# Fitting an antibody to a nucleotidyltransferase domain

The surface this antibody covers runs along a long helix of the target and extends onto a neighbouring turn and a strand near the chain's end. The target is a polymerase beta nucleotidyltransferase domain-containing protein from Eubacteriales, and the binder is an antibody Fv. All structures and binding outcomes here are computed, and none has been measured.

Target sequence: MRPEWEPYINAWIENARRQRERNAALAGKAYDQARVMAAVLGKEFGARRVYLFGSLLYPERFREGSDIDLGVEGMDPGVFLRAECRLEELTDFPFDLVDLYEATPSLVKVIRSEGEILYAVSE

Starting binder: VH: EVQLQQSGPELVKPGASVKISCKASGYTFTDHNMNWVKQSPEKSLEWIGEMNIKYDVATYNQNFKAKATLTVDQSSSTAYMQLKSLTSEDSAVYYCARAGPPFNYYLFRIMAVWGTGTTVTVSS VL: DIQMTQSPASLSASVGATVTITCRTSENVLNAVAWYQQRQGKSPQLLVYAASKLADGVPSRFSGSGSGTQYSLKINSLQSEDVARYYCQHYRKLPYTFGGGTQLEIK

A model of the two together, with the target as the first chain:
């Protein structure tokens, strides 16, 4: 690296670091809300298991406008729309709620293998 | 100064229930989640669960779902944990622990401030 | 559940020595590791968070390090007041789990 370019490289590195810190702060808020949402899906709507998936699993890449992505198992399809309305009260972030029984097999595999379980009923 | 004052020691019989209190002062009670931790006589630590005080929603370690119930009274800035169907395995020191602020992934999940501890002794 | 394997279980060292306590995790915890000190008869106190950041008021002779699945707490210039039990903890995902603890004594 030539000396006359070093100030520009250092500024770029510092801006990237600040963005990762902002992303982590948003992710902290979103993750806290996602845990509340998962508990409500279990307790109020009968979901047997709730997964977190998507970008919130990688907090340094979670940005303004990123979704909270949740997958559910064992929730009655008849309450799904009401559950979504309820979740809007619990978060400042856009979110996506996926019923694992209706999702494509490839998405279900990803959610089950890579997702974090935020709620599960006792055995 | 942030303080978490817990209720005093409990001596109880098997099968009974106990309710432990954790009174918070020195901060805005609804701004921080409250954790609960068990310390066994062998000094091992287990996370029991976390109360989101703003939304009044608890999240539990699966091992404690049948044992513990977390509640909160926002008006008195007090968190509670009830332990039911007590056995000798439940004899331990129990702590409440306030989470860090929710502004950063690494801060909001730490147990930054710990309560005074409550010793529960289950004896026949 | 993520397993936290802490070593050694007990440690004895002279005043002024440097000691290191280690914690191995069963999977990558992305630096979501805290260290706690518990003096006899007292509640735990946070020493380190995010693997390497000192909590407010913690003496600079304490330091945390590590990444991935291997983490350490180092105490330089050991003092008699450092006699305590030390725990690592991950907070990467639920449930949070703790290491088995290390009892530190002065010899």
């Amino acid at each position: 690296m030539r000396p006359e370019w070093e100030p520009y490289i250092n500024a770029w590195i510092e801006n990237a670091r600040r963005q990762r810190e902002r992303n982590a702060a948003l992710a902290g808020k979103a993750y806290d809300q996602a845990r509340v949402m998962a508990a409500v899906l279990g307790k109020e709507f009968g979901a047997r298991r709730v997964y977190l998936f998507g970008s919130l699993l990688y907090p340094e890449r979670f940005r303004e406008g990123s979704d909270i992505d949740l997958g559910v198992e064992g929730m009655d399809p008849g309450v799904f729309l009401r559950a979504e309305c309820r979740l809007e009260e619990l978060t400042d972030f856009p979110f996506d709620l996926v019923d694992l029984y209706e999702a494509t097999p490839s998405l279900v595999k990803v959610i089950r293998s890579e997702g974090e379980i935020l709620y599960a009923v006792s055995e | 100064e942030v303080q978490l004052q817990q209720s005093g020691p409990e001596l109880v019989k098997p099968g009974a229930s106990v309710k432990i209190s954790c009174k918070a002062s020195g901060y805005t009670f609804t701004d921080h989640n409250m954790n609960w931790v068990k310390q066994s006589p062998e000094k091992s630590l287990e996370w029991i669960g976390e109360m989101n005080i703003k939304y009044d929603v608890a999240t539990y370690n699966q091992n404690f779902k049948a044992k513990a119930t977390l509640t909160v009274d926002q008006s008195s800035s007090t968190a509670y944990m009830q332990l039911k169907s007590l056995t000798s395995e439940d004899s331990a020191v129990y702590y409440c622990a306030r989470a860090g602020p929710p502004f950063n992934y690494y801060l909001f999940r730490i147990m930054a401030v710990w309560g005074t501890g409550t010793t529960v002794t289950v004896s026949s | 559940d993520i397993q936290m394997t802490q070593s050694p279980a007990s440690l004895s060292a002279s005043v002024g020595a440097t000691v290191t306590i280690t914690c191995r995790t069963s999977e990558n915890v992305l630096n979501a590791v805290a260290w706690y000190q518990q003096r006899q008869g007292k509640s735990p106190q946070l020493l380190v968070y995010a693997a390497s950041k000192l909590a407010d008021g913690v003496p600079s002779r304490f330091s945390g390090s590590g990444s991935g699945t291997q983490y350490s707490l180092k105490i330089n210039s050991l003092q008699s007041e450092d006699v305590a039990r030390y725990y690592c903890q991950h907070y990467r995902k639920l449930p949070y789990t703790f290491g088995g603890g290390t009892q530190l004594e002065i010899k």

H: and L: mark the binder's heavy and light chains, each numbered sequentially, and residues without a prefix belong to the target. Each step is compared with the reference, the best design so far.

## Step 1

Problem: H:Asn52 in CDR-H2 hydrogen-bonds to Asp32 and touches Val36, H:Arg109 in CDR-H3 bonds to Tyr31, and L:Tyr96 in CDR-L3 bonds to Arg35. Which way does binding move with H:Asn52 to Arg, H:Arg109 to Thr and L:Tyr96 to Asp?

Solution: Sharply downward, by prediction, with no reliable pose. Three hydrogen-bonding side chains change at once, so the cause cannot be isolated.

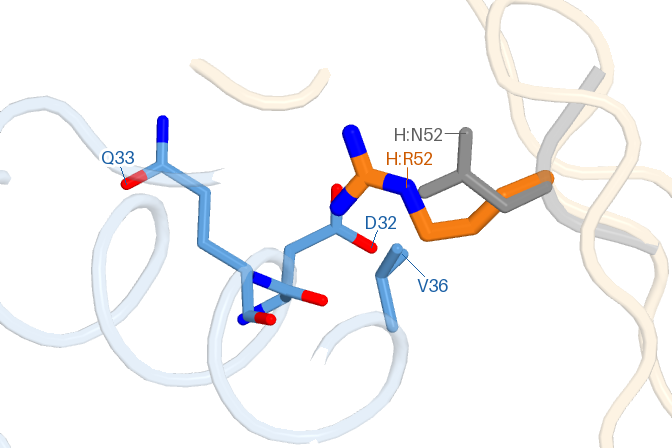
H:Asn52 to Arg near Asp32, Gln33 and Val36, with the old side chain gray, the new one orange and target residues blue. Throughout, dashed lines are the polar contacts of just the one model drawn; the text follows the consensus of the predictions, so the two can differ.

## Step 2

Problem: H:Asn52 bonds to Asp32, H:Phe103 in CDR-H3 grazes Ala25, and L:Leu30 in CDR-L1 has no lasting contact. What comes of H:Asn52 to Leu, H:Phe103 to Gly and L:Leu30 to Tyr?

Solution: Improved predicted binding, and all three swaps enter the reference. H:Leu52 lies against Arg35, H:Gly103 forms a backbone hydrogen bond with Ala25, and L:Tyr30 meets Tyr58. Together these may outweigh the lost bonds from H:Asn52 and L:Tyr96.

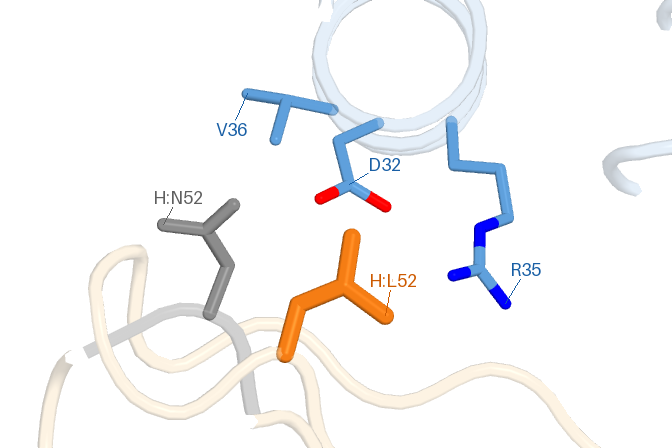
H:Asn52 to Leu beside Asp32, Arg35 and Val36.

## Step 3

Problem: H:Val57 in CDR-H2 only brushes Arg35 and Ala39. Does H:Val57 to Leu reduce binding?

Solution: No, predicted binding holds, and the reference stays. Leucine reaches Arg35, Val36 and Ala39, but CDR-H3 loses contacts with Ala24 and Asp32, perhaps cancelling the gain.

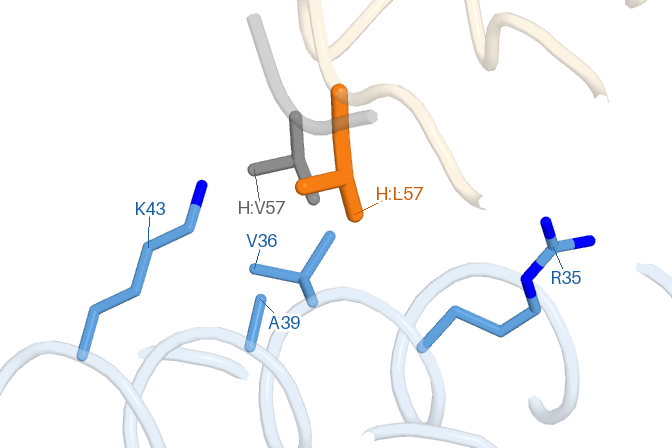
H:Val57 to Leu with Arg35, Val36, Ala39 and Lys43.

## Step 4

Problem: H:Tyr55 in CDR-H2 rests on Val36, H:Gly103 bonds to Ala25, and L:Tyr96 skims Arg35. Where does binding go with H:Tyr55 to Phe, H:Gly103 to Leu and L:Tyr96 to Asp?

Solution: Predicted binding deteriorates. The binder shifts and H:Phe55 touches Val36 and Val40, while the other two new residues find no stable partner. Lost hydrogen bonds to Ala25, Asp32 and Ala120 may explain the decline.

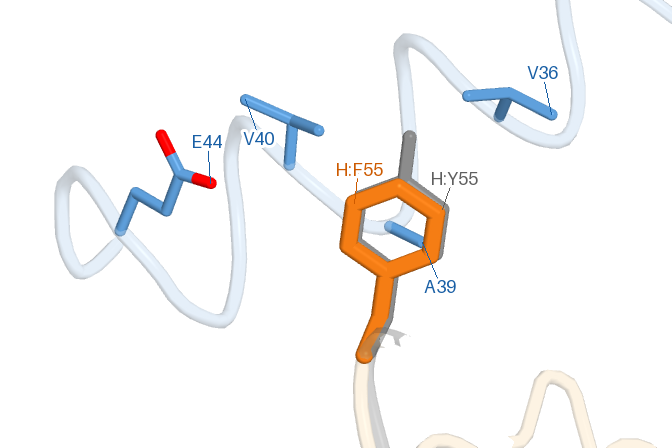
H:Tyr55 to Phe near Val36, Ala39 and Val40.

## Step 5

Problem: H:Tyr106 in CDR-H3 leans on Pro59. How does H:Tyr106 to Asp fare?

Solution: Predicted binding is severely impaired, and no dependable pose emerges. A short, charged side chain is probably a poor cover for proline's nonpolar ring, especially with acidic Glu60 next door.

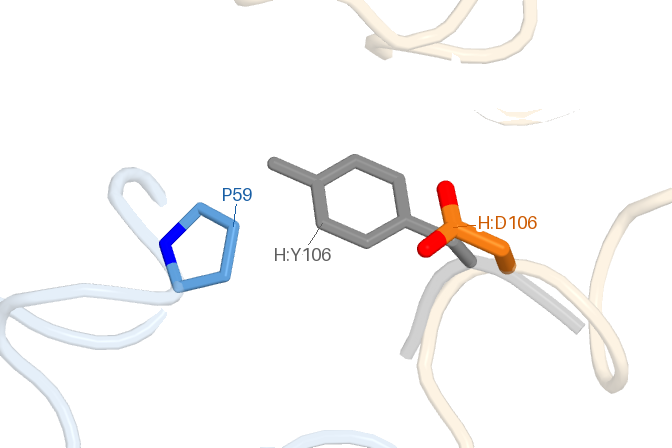
H:Tyr106 to Asp beside Pro59.

## Step 6

Problem: L:Leu94 in CDR-L3 touches Glu116 and hydrogen-bonds to it through its backbone. Does L:Leu94 to Pro weaken binding?

Solution: Yes, it greatly reduces predicted binding and leaves the pose uncertain. Proline has no backbone NH to donate, and its rigid ring may also distort the loop that meets the target's strand.

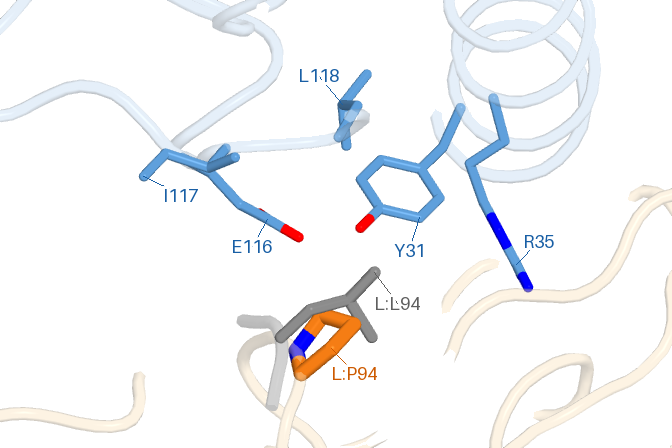
L:Leu94 to Pro near Arg35, Glu116 and Ile117.

## Step 7

Problem: H:Phe108 in CDR-H3 covers Gly28, Tyr31 and Asp32. In which direction does H:Phe108 to Met move binding?

Solution: Upward, as modelled, and methionine joins the reference. It keeps only the Gly28 contact, but H:Tyr105 gains contacts with Gly28 and Tyr31. The slimmer, flexible side chain probably lets that neighbouring ring settle against the helix.

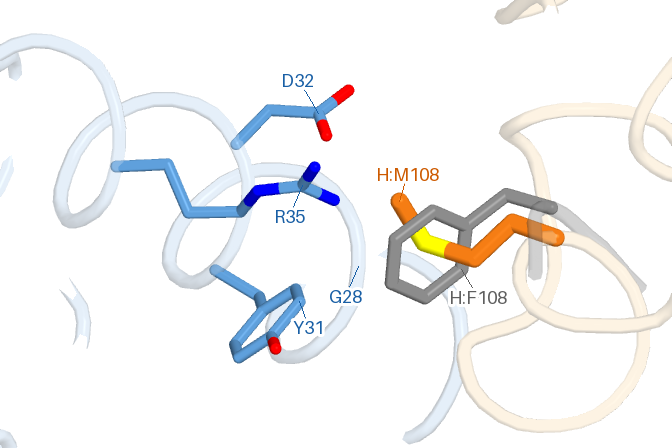
H:Phe108 to Met against Gly28, Tyr31 and Asp32.

## Step 8

Problem: H:Tyr55 sits on Val36, H:Pro102 in CDR-H3 has no regular partner, and L:Leu94 holds Glu116. What follows from H:Tyr55 to Lys, H:Pro102 to Lys and L:Leu94 to Tyr?

Solution: Much poorer predicted binding, without a trustworthy pose. Lysine may suit the nonpolar Val36 patch badly, though either other swap could be responsible.

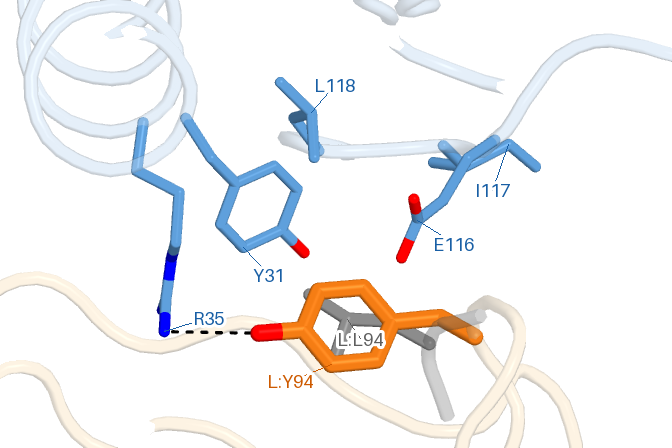
L:Leu94 to Tyr near Tyr31, Arg35 and Glu116.

## Step 9

Problem: H:Tyr105 bonds to the Ala24 backbone and contacts Ala27, Gly28, Tyr31 and Pro59. H:Tyr106 also touches Pro59, and L:Leu94 meets Glu116. Do H:Tyr105 to Trp, H:Tyr106 to Gln and L:Leu94 to Arg lower binding?

Solution: Yes, predicted binding falls steeply, and the placement is unresolved. Tryptophan might crowd a snug site, but its effect cannot be separated from the others.

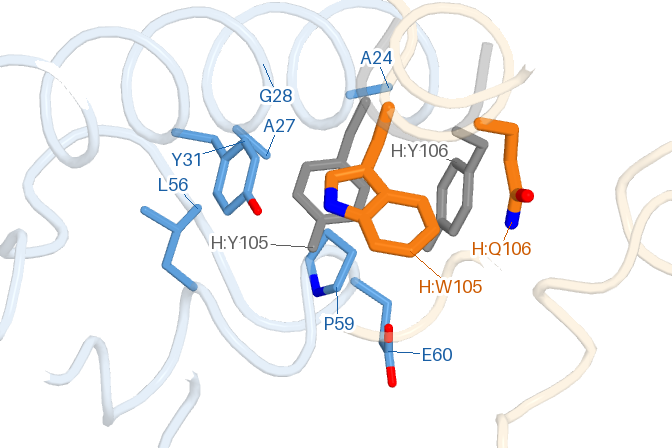
H:Tyr105 to Trp and H:Tyr106 to Gln around Ala24, Tyr31 and Pro59.

## Step 10

Problem: H:Leu52 touches Asp32 and Arg35, H:Tyr106 covers Pro59, and H:Arg109 bonds to Tyr31 and forms a salt bridge with Glu116. How does binding shift with H:Leu52 to Ile, H:Tyr106 to Phe and H:Arg109 to Glu?

Solution: Predicted binding deteriorates drastically, with no convincing pose. The charge reversal is the likeliest cause, since it would set an acid against Glu116, but it is not tested alone.

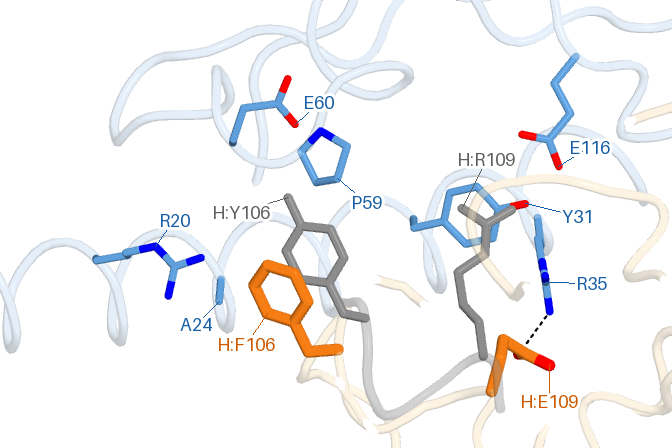
H:Arg109 to Glu and H:Tyr106 to Phe with Tyr31, Pro59 and Glu116.

## Step 11

Problem: H:Tyr55 contacts Val36, H:Gly103 lightly touches Glu21, Ala24 and Ala25, and L:Leu94 bonds to Glu116. What is the effect of H:Tyr55 to Leu, H:Gly103 to Val and L:Leu94 to Gln?

Solution: Improved predicted binding, so all three are carried forward. H:Leu55 nestles against Arg35, Val36 and Ala39, and its backbone and that of H:Asp56 bond to Lys43. H:Val103 and L:Gln94 make only glancing contacts, so the backbone bond to Glu116 appears dispensable. The closer CDR-H2 fit plausibly helps, though no swap earns sole credit.

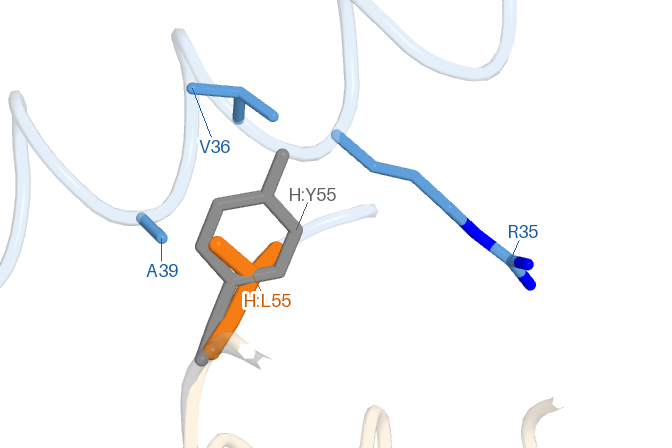
H:Tyr55 to Leu against Arg35, Val36 and Ala39.

## Step 12

Problem: H:Arg109 lies against Tyr31, bonds to it and pairs with Glu116, but also sits near the like charge of Arg35. Does H:Arg109 to Ala reduce binding?

Solution: Yes, the predicted loss is large. Alanine makes no persistent contact, and H:Tyr106 lets go of Pro59 and Glu60. Arginine seems to anchor the whole loop, which would outweigh any repulsion from Arg35.

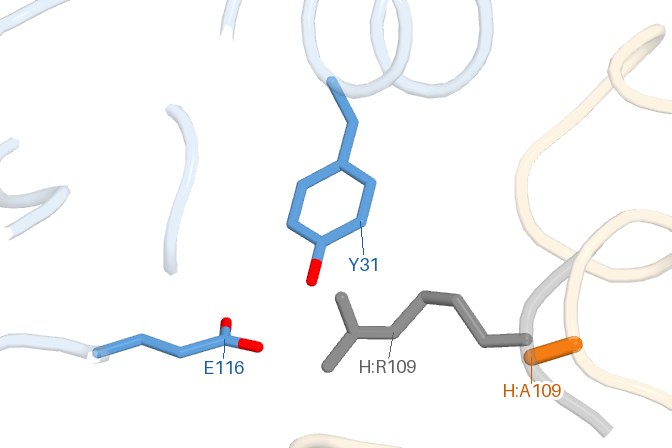
H:Arg109 to Ala with Tyr31 and Glu116.

## Step 13

Problem: H:Leu55 covers Arg35, Val36 and Ala39, it and H:Asp56 bond to Lys43, and H:Tyr106 spans Ala24, Pro59 and Glu60. Which way do H:Leu55 to Phe, H:Asp56 to Glu and H:Tyr106 to Leu take binding?

Solution: Neither way appreciably, by prediction, so the reference stands. In a shifted pose, H:Phe55 keeps only Val36, H:Glu56 sits free and H:Leu106 grazes Pro59. New bonds from H:Asn33 to Asp32 and H:Thr59 to Leu118 may compensate.

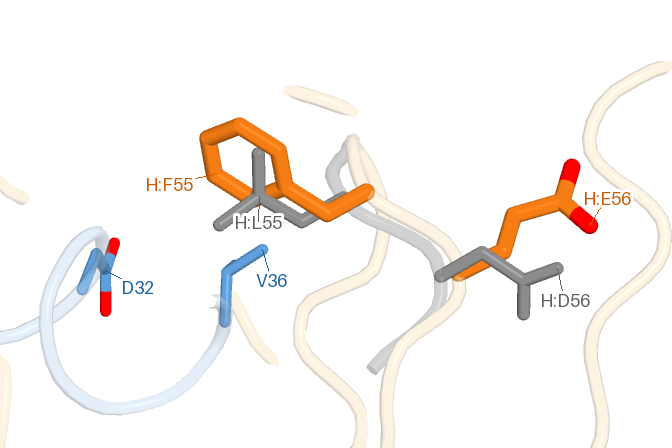
H:Leu55 to Phe and H:Asp56 to Glu near Asp32 and Val36.

## Step 14

Problem: H:Thr59 in CDR-H2 brushes Leu118, H:Tyr105 touches Ala24, Ala27, Tyr31 and Pro59, and H:Arg109 links Tyr31 and Glu116. What results from H:Thr59 to Ala, H:Tyr105 to Arg and H:Arg109 to Phe?

Solution: Heavily impaired predicted binding, with no credible pose. Losing H:Arg109 could be enough, given step 12, and a charge in H:Tyr105's largely nonpolar site may add to the cost.

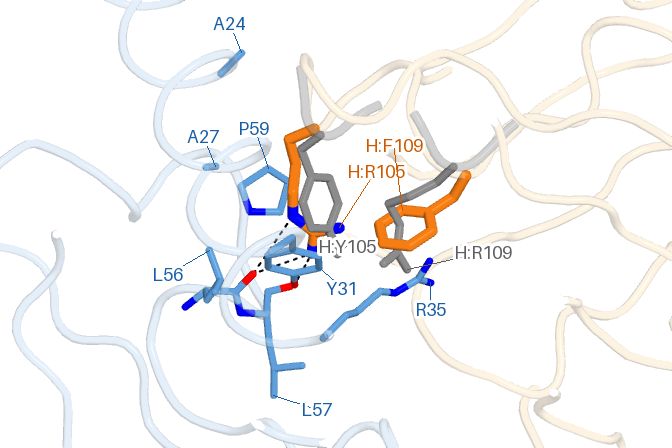
H:Tyr105 to Arg and H:Arg109 to Phe around Ala27, Tyr31 and Pro59.

## Step 15

Problem: H:Asn104 in CDR-H3 rests on Ala24 and Ala25, H:Tyr106 on Ala24, Pro59 and Glu60, and L:Tyr96 skims Arg35 and Glu116. Do H:Asn104 to His, H:Tyr106 to Lys and L:Tyr96 to Arg diminish binding?

Solution: Yes, predicted binding drops far, and no pose is secure. Charge over Pro59 or beside Arg35 could be responsible, but the contacts cannot settle this.

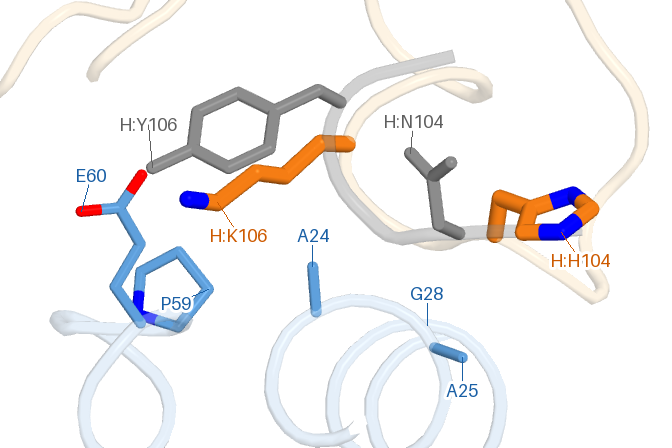
H:Tyr106 to Lys and H:Asn104 to His near Ala24, Pro59 and Glu60.

## What this target wants

The best design comes from step 11 and is predicted to bind far better than the start. It carries H:Leu52, H:Leu55, H:Val103, H:Met108, L:Tyr30 and L:Gln94.

Final binder: VH: EVQLQQSGPELVKPGASVKISCKASGYTFTDHNMNWVKQSPEKSLEWIGEMLIKLDVATYNQNFKAKATLTVDQSSSTAYMQLKSLTSEDSAVYYCARAGPPVNYYLMRIMAVWGTGTTVTVSS VL: DIQMTQSPASLSASVGATVTITCRTSENVYNAVAWYQQRQGKSPQLLVYAASKLADGVPSRFSGSGSGTQYSLKINSLQSEDVARYYCQHYRKQPYTFGGGTQLEIK

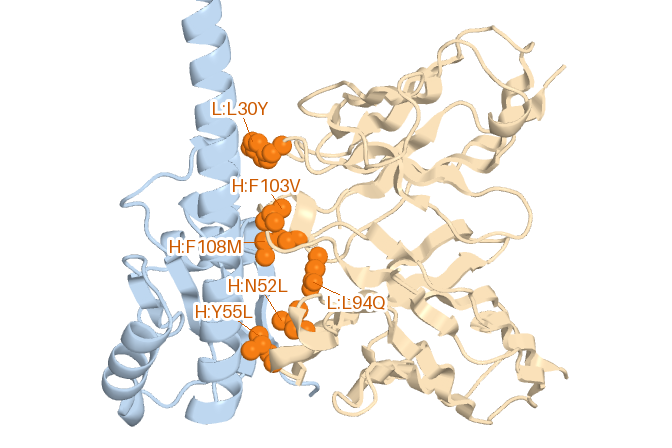
The whole final complex, with the target pale blue, the binder pale orange and changed side chains as orange spheres.

In CDR-H3, the predictions favor arginine at H:109 to engage Tyr31 and Glu116, and flexible methionine over phenylalanine at H:108. They also favor keeping H:Tyr105 between the helix and Pro59, though it is never swapped alone. H:106 appears to need an uncharged side chain with nonpolar surface, with tyrosine retained and leucine tolerated in one combination.

In CDR-H2, the favored design sets leucines at H:52 and H:55 along the stretch from Arg35 to Ala39, while H:Glu50 pairs with Arg35. On the light chain, L:Tyr30 meets Tyr58, and L:Arg92 and L:Lys93 bond to the backbones of Leu57 and Ser113. The leucines and L:Tyr30 arrive alongside other swaps, so their individual worth is uncertain.

The predictions argue against removing H:Arg109, placing aspartate at H:106 or putting proline at L:94. Extra contact alone, as with leucine at H:57, brings no expected gain when other contacts give way.